The target is a methenyltetrahydrofolate cyclohydrolase from Eubacteriales: MNQQGGFPPCTAQACMEILAYYNIDPSGKNAVVIGRSLVIGKPVAMMLLQKNATVTICHTKTKDMPSVTRRAEILIVAAGKSGVVGAEYVSPGQTVLDVGINFNDEGKMTGDVDFSAVEPIVGAITPVPGGVGTVTTSVLMAHVAEAARRALER

The starting design is a 68-residue minibinder: QSRPQREAEEVAEFIKSQGLSVEQLEEIYEYVRKAHNYLEKEGYSEDDVNAVRKLKDSIEKLIEEQRQ

Here is the predicted structure of the unmutated complex.
């Protein structure tokens, strides 16, 4: 069970499933991950690397982060702060996956990307809610079914 | 019903059909219990959290039935 997956890999795996669904091959592309957590940022960076992306990880100590993120072909945002990634962080043609889950003062779920500012600029962006988080739950369900199937084989 | 709830029901029925031992069901239960706690703590939608909770409860019921 522990070697077959966990909850952090479900979110990182969901990012990879979205890329595959839209026929976005990471191989040879510049991929930037904002966030270096053990639960999301690091796992997704390693999965992108496994798919032969050139991966850059940004975090709170990154100098001139917008210059790094604007060069990305694939941008994974797991910064953990509502709306922190705005228009200056992005360029036309990018694919942006917003992994953030935050709640505003009204209790509404928000992402880490300023969606209204970024959506008109980039090539594709996942919303919050209705994006990466929704796929994460489906990946979790698949992992549970696979665990049951493998248990029977033992 | 929501998509996560439909998926949870399908997984529950699949698990029931596999004829797993109590020990095997307990391992799967712990994974789902931890997943439910993670989703709830991280603020996932009510539909997602409730779907995983329902799956957890379904597995718990199977364990209880097999111990009788």
């Amino acid at each position: 069970m522990n070697q077959q997956g966990g909850f952090p890999p479900c979110t990182a795996q969901a990012c990879m499933e979205i890329l595959a669904y839209y026929n976005i091959d990471p191989s040879g592309k510049n991929a930037v991950v904002i966030g270096r957590s053990l639960v999301i940022g690091k796992p997704v960076a390693m999965m992108l690397l496994q798919k032969n992306a050139t991966v850059t990880i940004c975090h709170t100590k990154t100098k001139d982060m917008p210059s790094v993120t604007r060069r990305a072909e694939i941008l994974i945002v797991a910064a953990g702060k509502s709306g922190v990634v705005g228009a200056e962080y992005v360029s036309p043609g990018q694919t942006v996956l917003d992994v953030g889950i935050n709640f505003n003062d009204e209790g509404k779920m928000t992402g880490d990307v300023d969606f209204s500012a970024v959506e008109p600029i980039v090539g594709a962006i996942t919303p919050v809610p209705g994006g990466v988080g929704t796929v994460t739950t489906s990946v979790l369900m698949a992992h549970v079914a696979e665990a049951a199937r493998r248990a029977l084989e033992r | 019903q929501s998509r996560p709830q439909r998926e949870a029901e399908e997984v529950a029925e699949f698990i029931k059909s596999q004829g797993l031992s109590v020990e095997q069901l307990e391992e799967i239960y712990e994974y789902v219990r931890k997943a439910h706690n993670y989703l709830e703590k991280e603020g996932y939608s009510e539909d997602d959290v409730n779907a995983v909770r329902k799956l957890k409860d379904s597995i718990e019921k199977l364990i209880e039935e097999q111990r009788q």

The site is mostly helical. Target Leu140, Met141, Val144, Ala145 and Ala148 form a hydrophobic strip, flanked by polar Thr137 and Ser138 at one end and Arg154 at the other. All three binder helices reach it. The structures and binding effects described here are a prediction model's estimates, and none has been measured.

## Round 1: Val11Phe and Val32Trp

Against the target, the Val11Phe and Val32Trp variant is predicted to perform far worse than the starting design. Binder Val11 sits against target Met141, Val144 and Ala145, and binder Val32 also meets Val144. The variant cannot be placed reliably. The rings probably overcrowd the strip, though neither can be blamed alone.

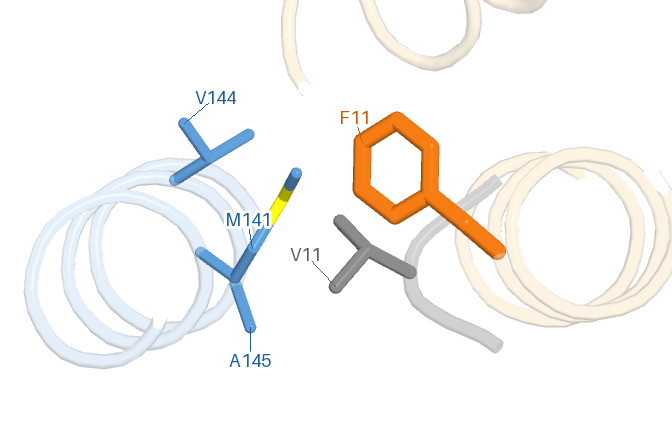
Val11Phe laid onto the earlier pose, with the old side chain gray, the new one orange, and target Met141, Val144 and Ala145 blue. Here and below, any dashes link polar atoms that lie close in one sampled model; the description keeps to bonds found in a majority of the models.

## Round 2: Gln24Phe

The model suggests that Gln24Phe loosens binding. In binder helix 2, Gln24 rests on target Ala151 and hydrogen-bonds to its backbone. Phenylalanine leaves the pose uncertain, perhaps because a large, wholly nonpolar ring suits this edge poorly.

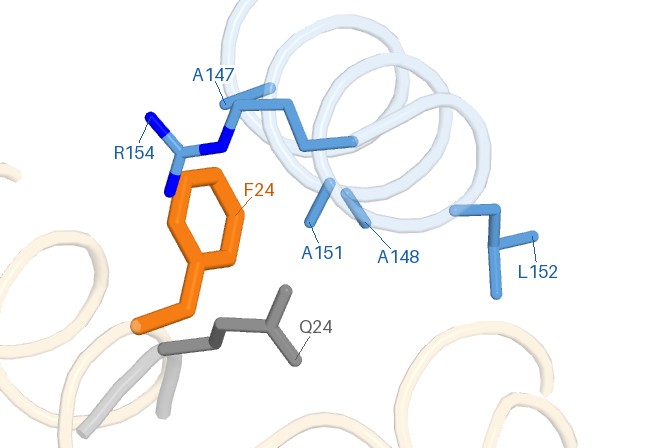
Gln24Phe beside target Ala148, Ala151, Leu152 and Arg154.

## Round 3: Arg3Thr

Put simply, Arg3Thr is expected to make the binder stick less tightly. Arg3, in helix 1, only grazes target Thr134, Val135 and Ser138. The variant has no dependable placement, and such faint contacts do not explain why.

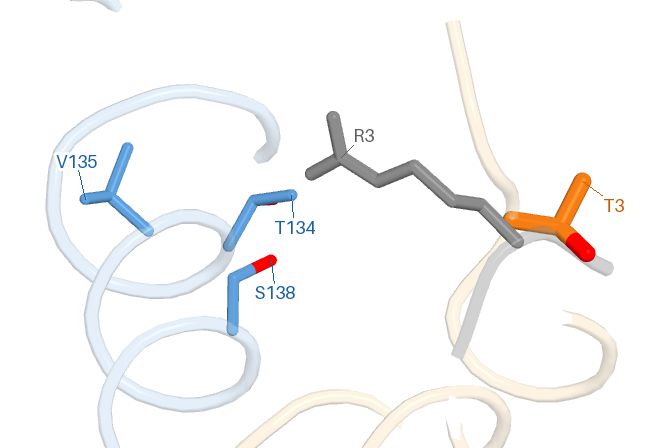
Arg3Thr near target Thr134, Val135 and Ser138.

## Round 4: Glu42Pro and Val52Ala

Together, Glu42Pro and Val52Ala fare far worse in prediction than the current lead. Binder Glu42 brushes target Ile101, while Val52 in helix 3 leans on target Leu140. How the variant docks is unclear. Proline may distort the end of helix 2 and alanine may leave a hydrophobic gap, but their effects cannot be separated.

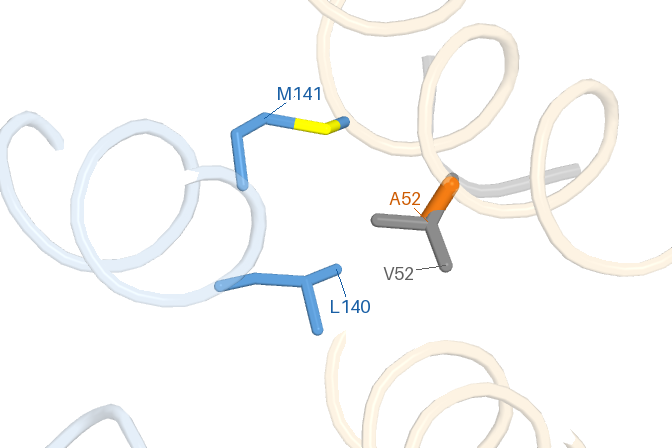
Val52Ala with target Leu140 and Met141.

## Round 5: Glu7Pro

Modeling points to looser binding with Glu7Pro. Binder Glu7 lies against target Ser138 and hydrogen-bonds to it, whereas the variant finds no convincing position. Proline lacks the backbone hydrogen that helices rely on, so it may disturb helix 1.

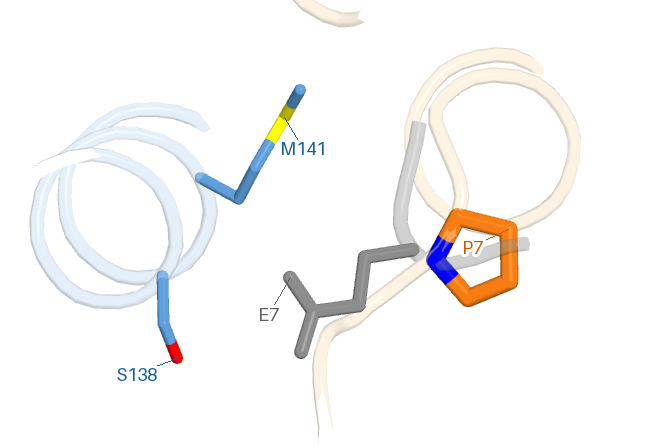
Glu7Pro with target Ser138 and Met141.

## Round 6: Gly43Phe

With Gly43Phe, the binder is expected to stick about as before. This loop glycine skims target Ile101, Phe103 and Met109, and the new ring settles against Phe103. The aromatic contact brings no clear gain, so the starting design remains the current lead.

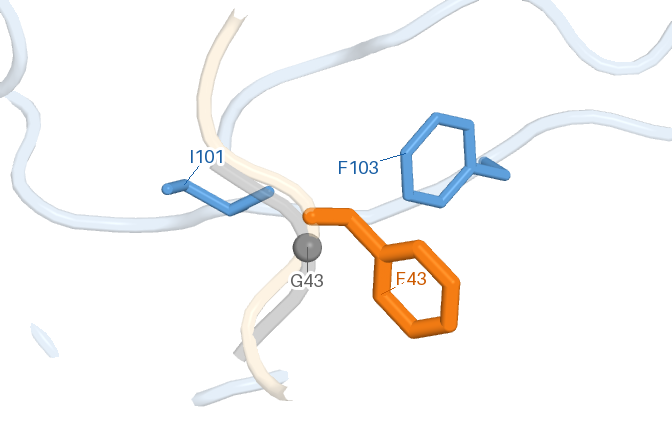
Gly43Phe beside target Ile101 and Phe103.

## Round 7: Ser45Ala

The Ser45Ala variant is predicted to perform far better and becomes the current lead. Both residues make only glancing contact with target Met109, so the contacts do not explain the jump. Alanine may favor a useful shape of the binder loop, whose neighboring Tyr44 hydrogen-bonds to target Thr11.

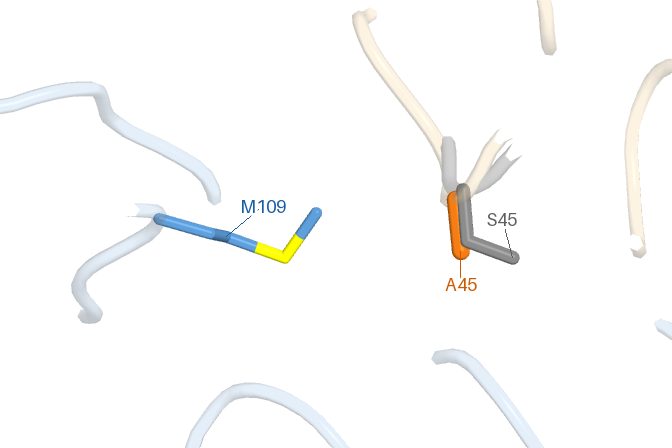
Ser45Ala near target Met109.

## Round 8: Leu39Tyr

The modeled complex suggests that Leu39Tyr tightens binding, and the swap is kept. From helix 2, leucine scarcely reaches target Leu140. Tyrosine lies against both Leu140 and Thr137, and hydrogen-bonds to that threonine's backbone and side chain. A ring tipped with a hydroxyl seems well suited to this boundary between greasy and polar surface.

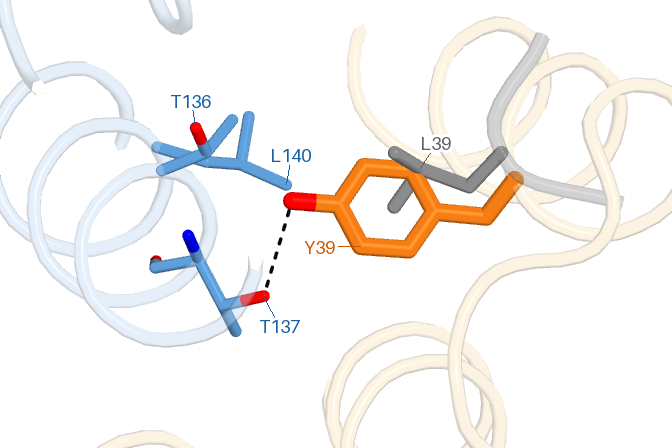
Leu39Tyr with target Thr136, Thr137 and Leu140.

## Round 9: Glu7Leu

Glu7Leu weakens the binder's predicted grip. Leucine stays against target Ser138 and adds contact with Met141, but gives up the hydrogen bond to Ser138. A bulky hydrophobic group may be a poor neighbor for that serine's hydroxyl.

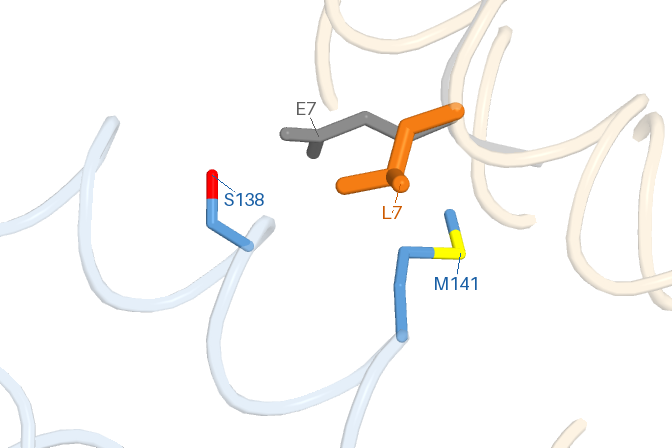
Glu7Leu with target Ser138 and Met141.

## Round 10: Glu7Ala

The Glu7Ala variant is computed to perform on par with the current lead and is not adopted. Alanine also loses the bond to target Ser138, and only brushes Met141. That bond therefore looks dispensable, and leucine's trouble more likely comes from its nonpolar bulk.

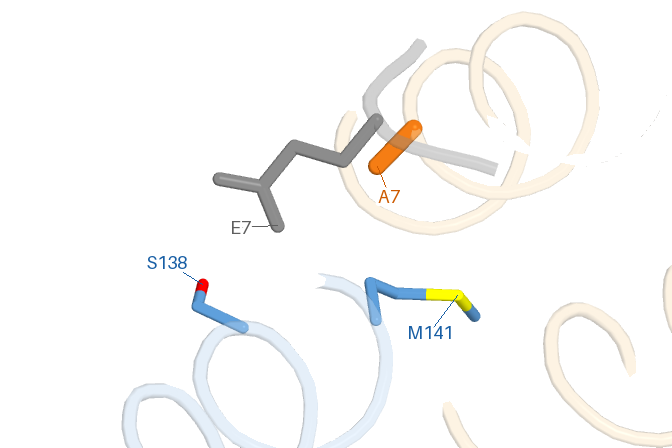
Glu7Ala with target Ser138 and Met141.

## Round 11: Tyr31Phe

The modeled complex indicates that Tyr31Phe loosens binding. In the current lead, this helix 2 tyrosine touches target Met1 and Val144. Phenylalanine keeps Val144 and trades Met1 for target Phe7 and Leu140, while binder Ala35 also picks up Phe7. The hydroxyl appears to matter, though these contacts do not show why.

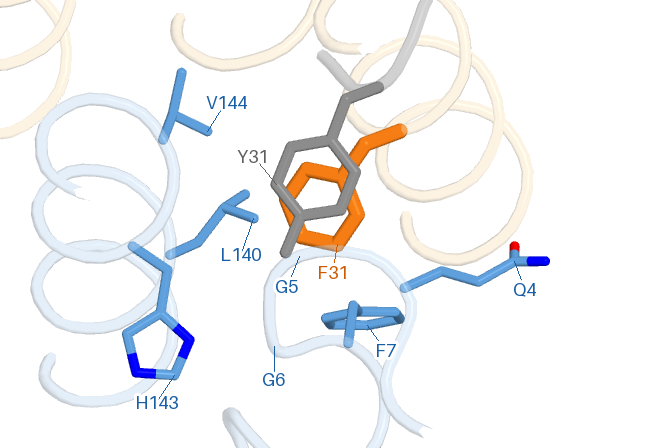
Tyr31Phe among target Phe7, Leu140, His143 and Val144.

## Round 12: Glu7Met and Ala45Ser

Glu7Met with Ala45Ser is expected to make the binder stick far less tightly. Like leucine, methionine meets target Ser138 and Met141 without a hydrogen bond. Binder Ser45 still grazes target Met109 but loses alanine's faint touch on Pro129. Undoing the round 7 swap probably accounts for much of the drop, and methionine may add to it.

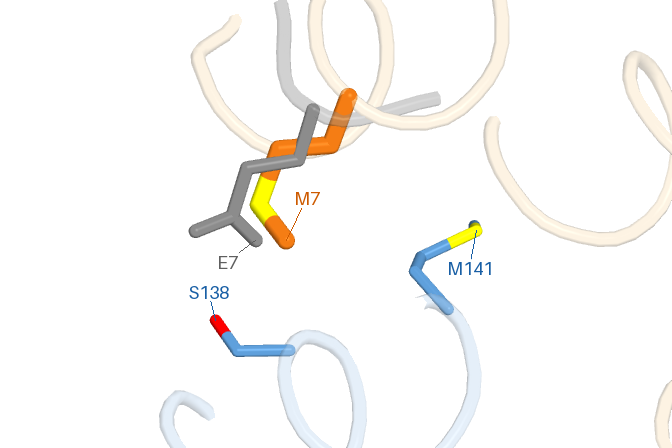
Glu7Met with target Ser138 and Met141.

## Round 13: Leu20Tyr and Tyr31Phe

The Leu20Tyr and Tyr31Phe variant is predicted to perform far worse than the current lead. Binder Leu20 nestles from a loop against target Ala148 and Leu152, while Tyr31 meets target Met1 and Val144. The variant's pose is unresolved. Since Tyr31Phe alone costs less, the larger residue at position 20 likely adds harm.

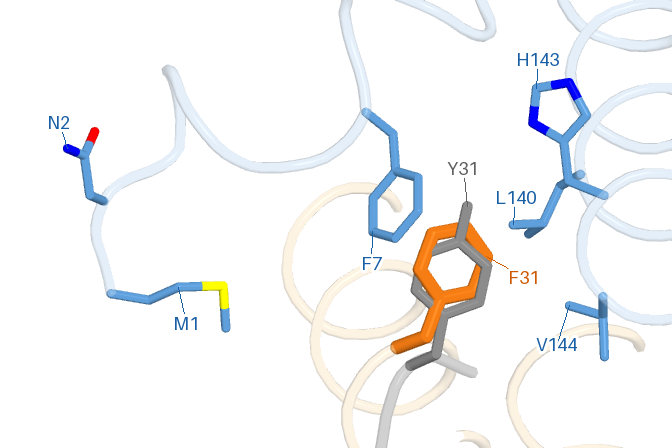
Tyr31Phe with target Met1, Phe7, Leu140, His143 and Val144.

## Round 14: Ile15Val and Leu55His

Modeling suggests that Ile15Val plus Leu55His greatly loosens binding. Ile15 in helix 1 lightly touches target Val144 and Ala148, and Leu55 in helix 3 presses on Val144. No trustworthy complex emerges for the pair. A polar histidine may be unwelcome on the strip, or the shorter valine may weaken the binder's core.

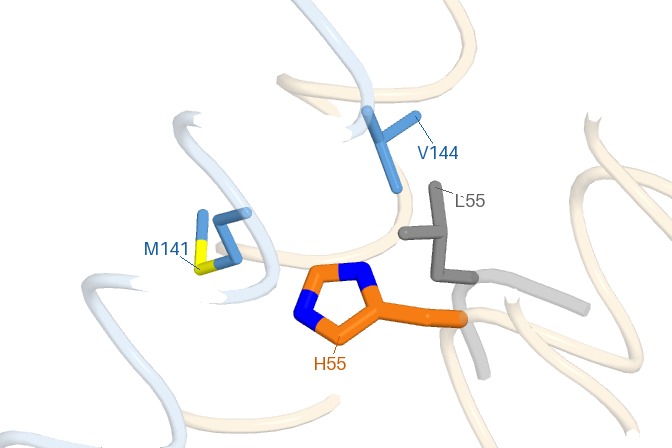
Leu55His beside target Met141 and Val144.

## Round 15: Ile28Phe

In short, Ile28Phe lessens the predicted hold on the target. This helix 2 isoleucine sits on target Ala148, and phenylalanine reaches Ala147 as well. However, binder Gln24 loses its hydrogen bond and packing with target Ala151, and binder Glu7 no longer rests against Ser138. The ring may nudge the binder out of position.

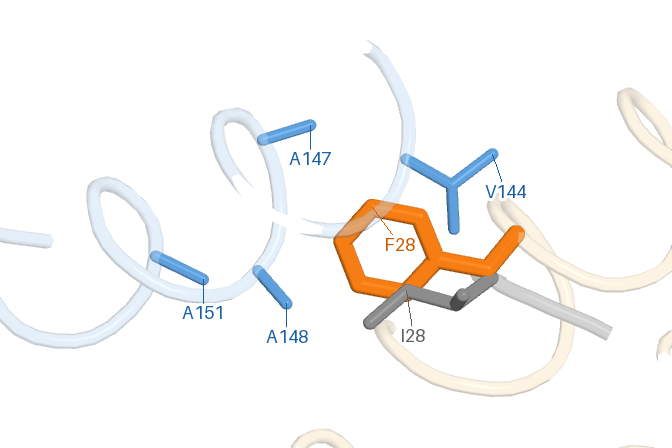
Ile28Phe with target Val144, Ala147, Ala148 and Ala151.

## Round 16: Gln24His

The Gln24His variant comes out about level with the current lead in prediction and is not kept. Histidine stays on target Ala151 without the backbone bond, while binder Ile28 gains target Ala147 and binder Tyr31 gains His143. The bond seems replaceable, and histidine's smaller, polar ring may be why it is tolerated where phenylalanine is not.

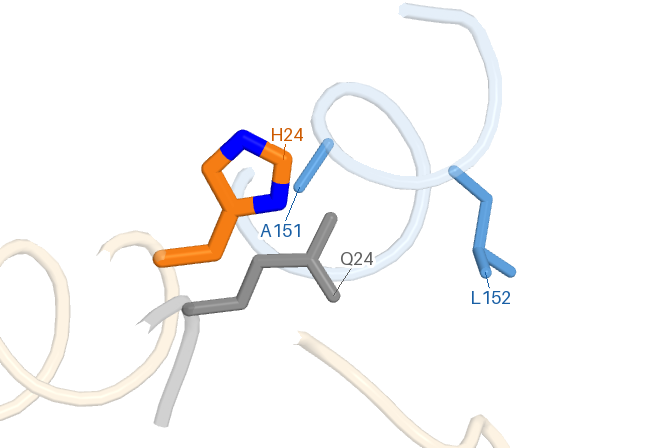
Gln24His beside target Ala151 and Leu152.

## Round 17: Phe14Tyr

The modeled complex suggests that Phe14Tyr leaves binding essentially unchanged, so Phe14 stays. This helix 1 ring keeps target Ala145 and exchanges Arg149 for Ala148. Either aromatic seems to cover the patch adequately.

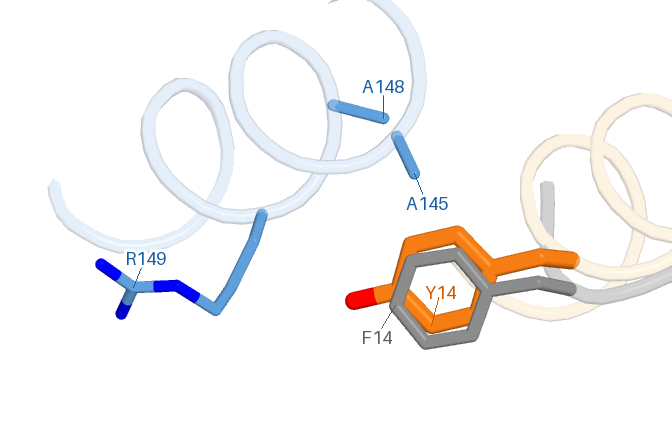
Phe14Tyr with target Ala145, Ala148 and Arg149.

## Round 18: Tyr38Asn and Glu60Phe

Tyr38Asn with Glu60Phe is expected to make the binder stick more tightly, and both carry forward. Tyr38 in helix 2 only skims target Val39, and asparagine has no lasting target contact. Neither does position 60 in helix 3, before or after.

Elsewhere, binder Ile28 gains target Ala147, and binder Tyr31 now lies against target His143 and hydrogen-bonds to it. The benefit is plausibly an indirect adjustment of helix 2, and neither swap can take sole credit.

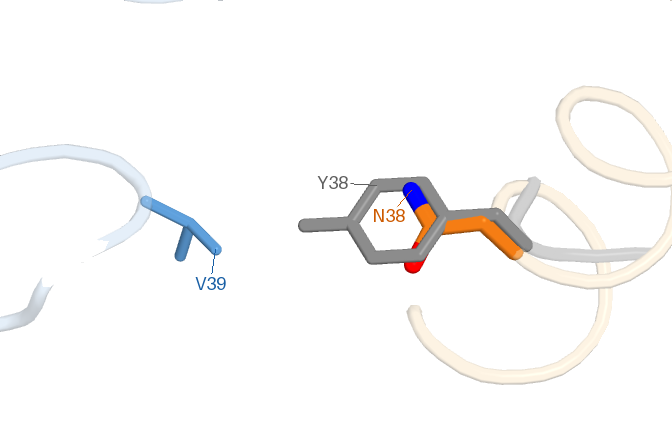
Tyr38Asn near target Val39.

## Round 19: Gln5Glu and Asp48Leu

The Gln5Glu and Asp48Leu variant is predicted to perform about as well as the current lead and is set aside. Position 5 in helix 1 has no steady partner on the target either way. In helix 3, Leu48 gives up aspartate's hydrogen bond to target Thr137 but lies along Gly133, Thr134 and Thr137, while binder Tyr44 loses target Thr136. These gains and losses may cancel.

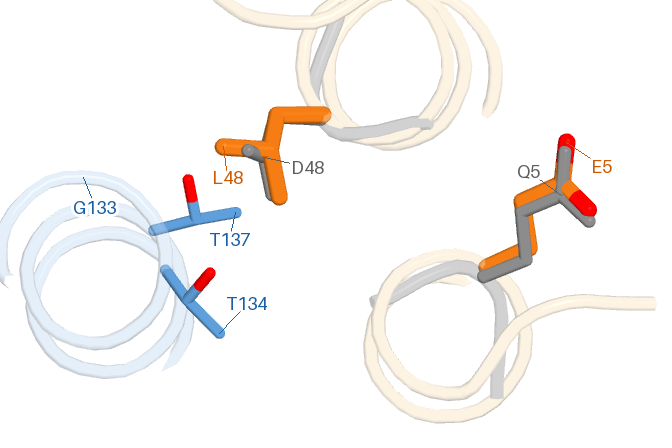
Asp48Leu and Gln5Glu, with target Gly133, Thr134 and Thr137.

## What this target wants

The best design carries Tyr38Asn, Leu39Tyr, Ser45Ala and Glu60Phe. It is predicted to bind far better than the start, with a confidently modeled interface.

Its sequence is: QSRPQREAEEVAEFIKSQGLSVEQLEEIYEYVRKAHNNYEKEGYAEDDVNAVRKLKDSIFKLIEEQRQ

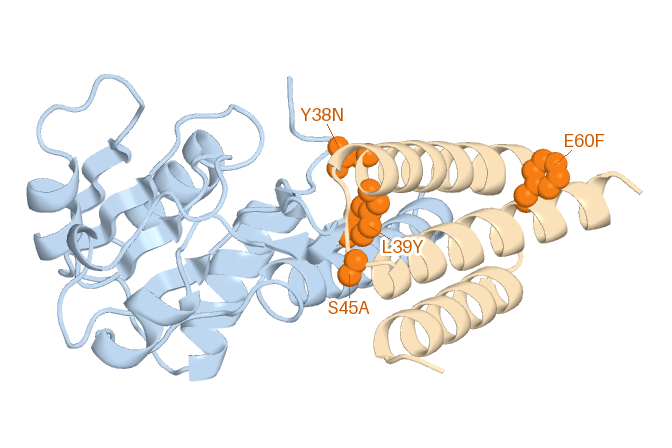
The final complex, with the target pale blue, the binder pale orange, and the side chains changed from the start as orange spheres.

The predictions favor modest hydrophobic side chains over the target's central strip: binder Ala8, Val11, Leu20, Ile28, Val32, Ala35, Val52 and Leu55, with an aromatic ring at position 14. Around it, they favor tyrosines that both pack and hydrogen-bond, pairing binder Tyr39 with target Thr137, Tyr31 with His143, and Tyr44 with Thr11. Binder Glu27 forms a salt bridge with target Arg154, though its value is untested.

They also favor alanine at binder position 45 and the Asn38 and Phe60 pair, despite little or no direct contact. The hydrogen bonds from binder Glu7, Gln24 and Asp48 look negotiable.

The predictions argue against proline or leucine at binder position 7, threonine at 3, and phenylalanine at 24, 28 or 31. Paired swaps that enlarge, shrink or add polarity to the hydrophobic center also fare badly. Extra contact alone does not reliably improve predicted binding here.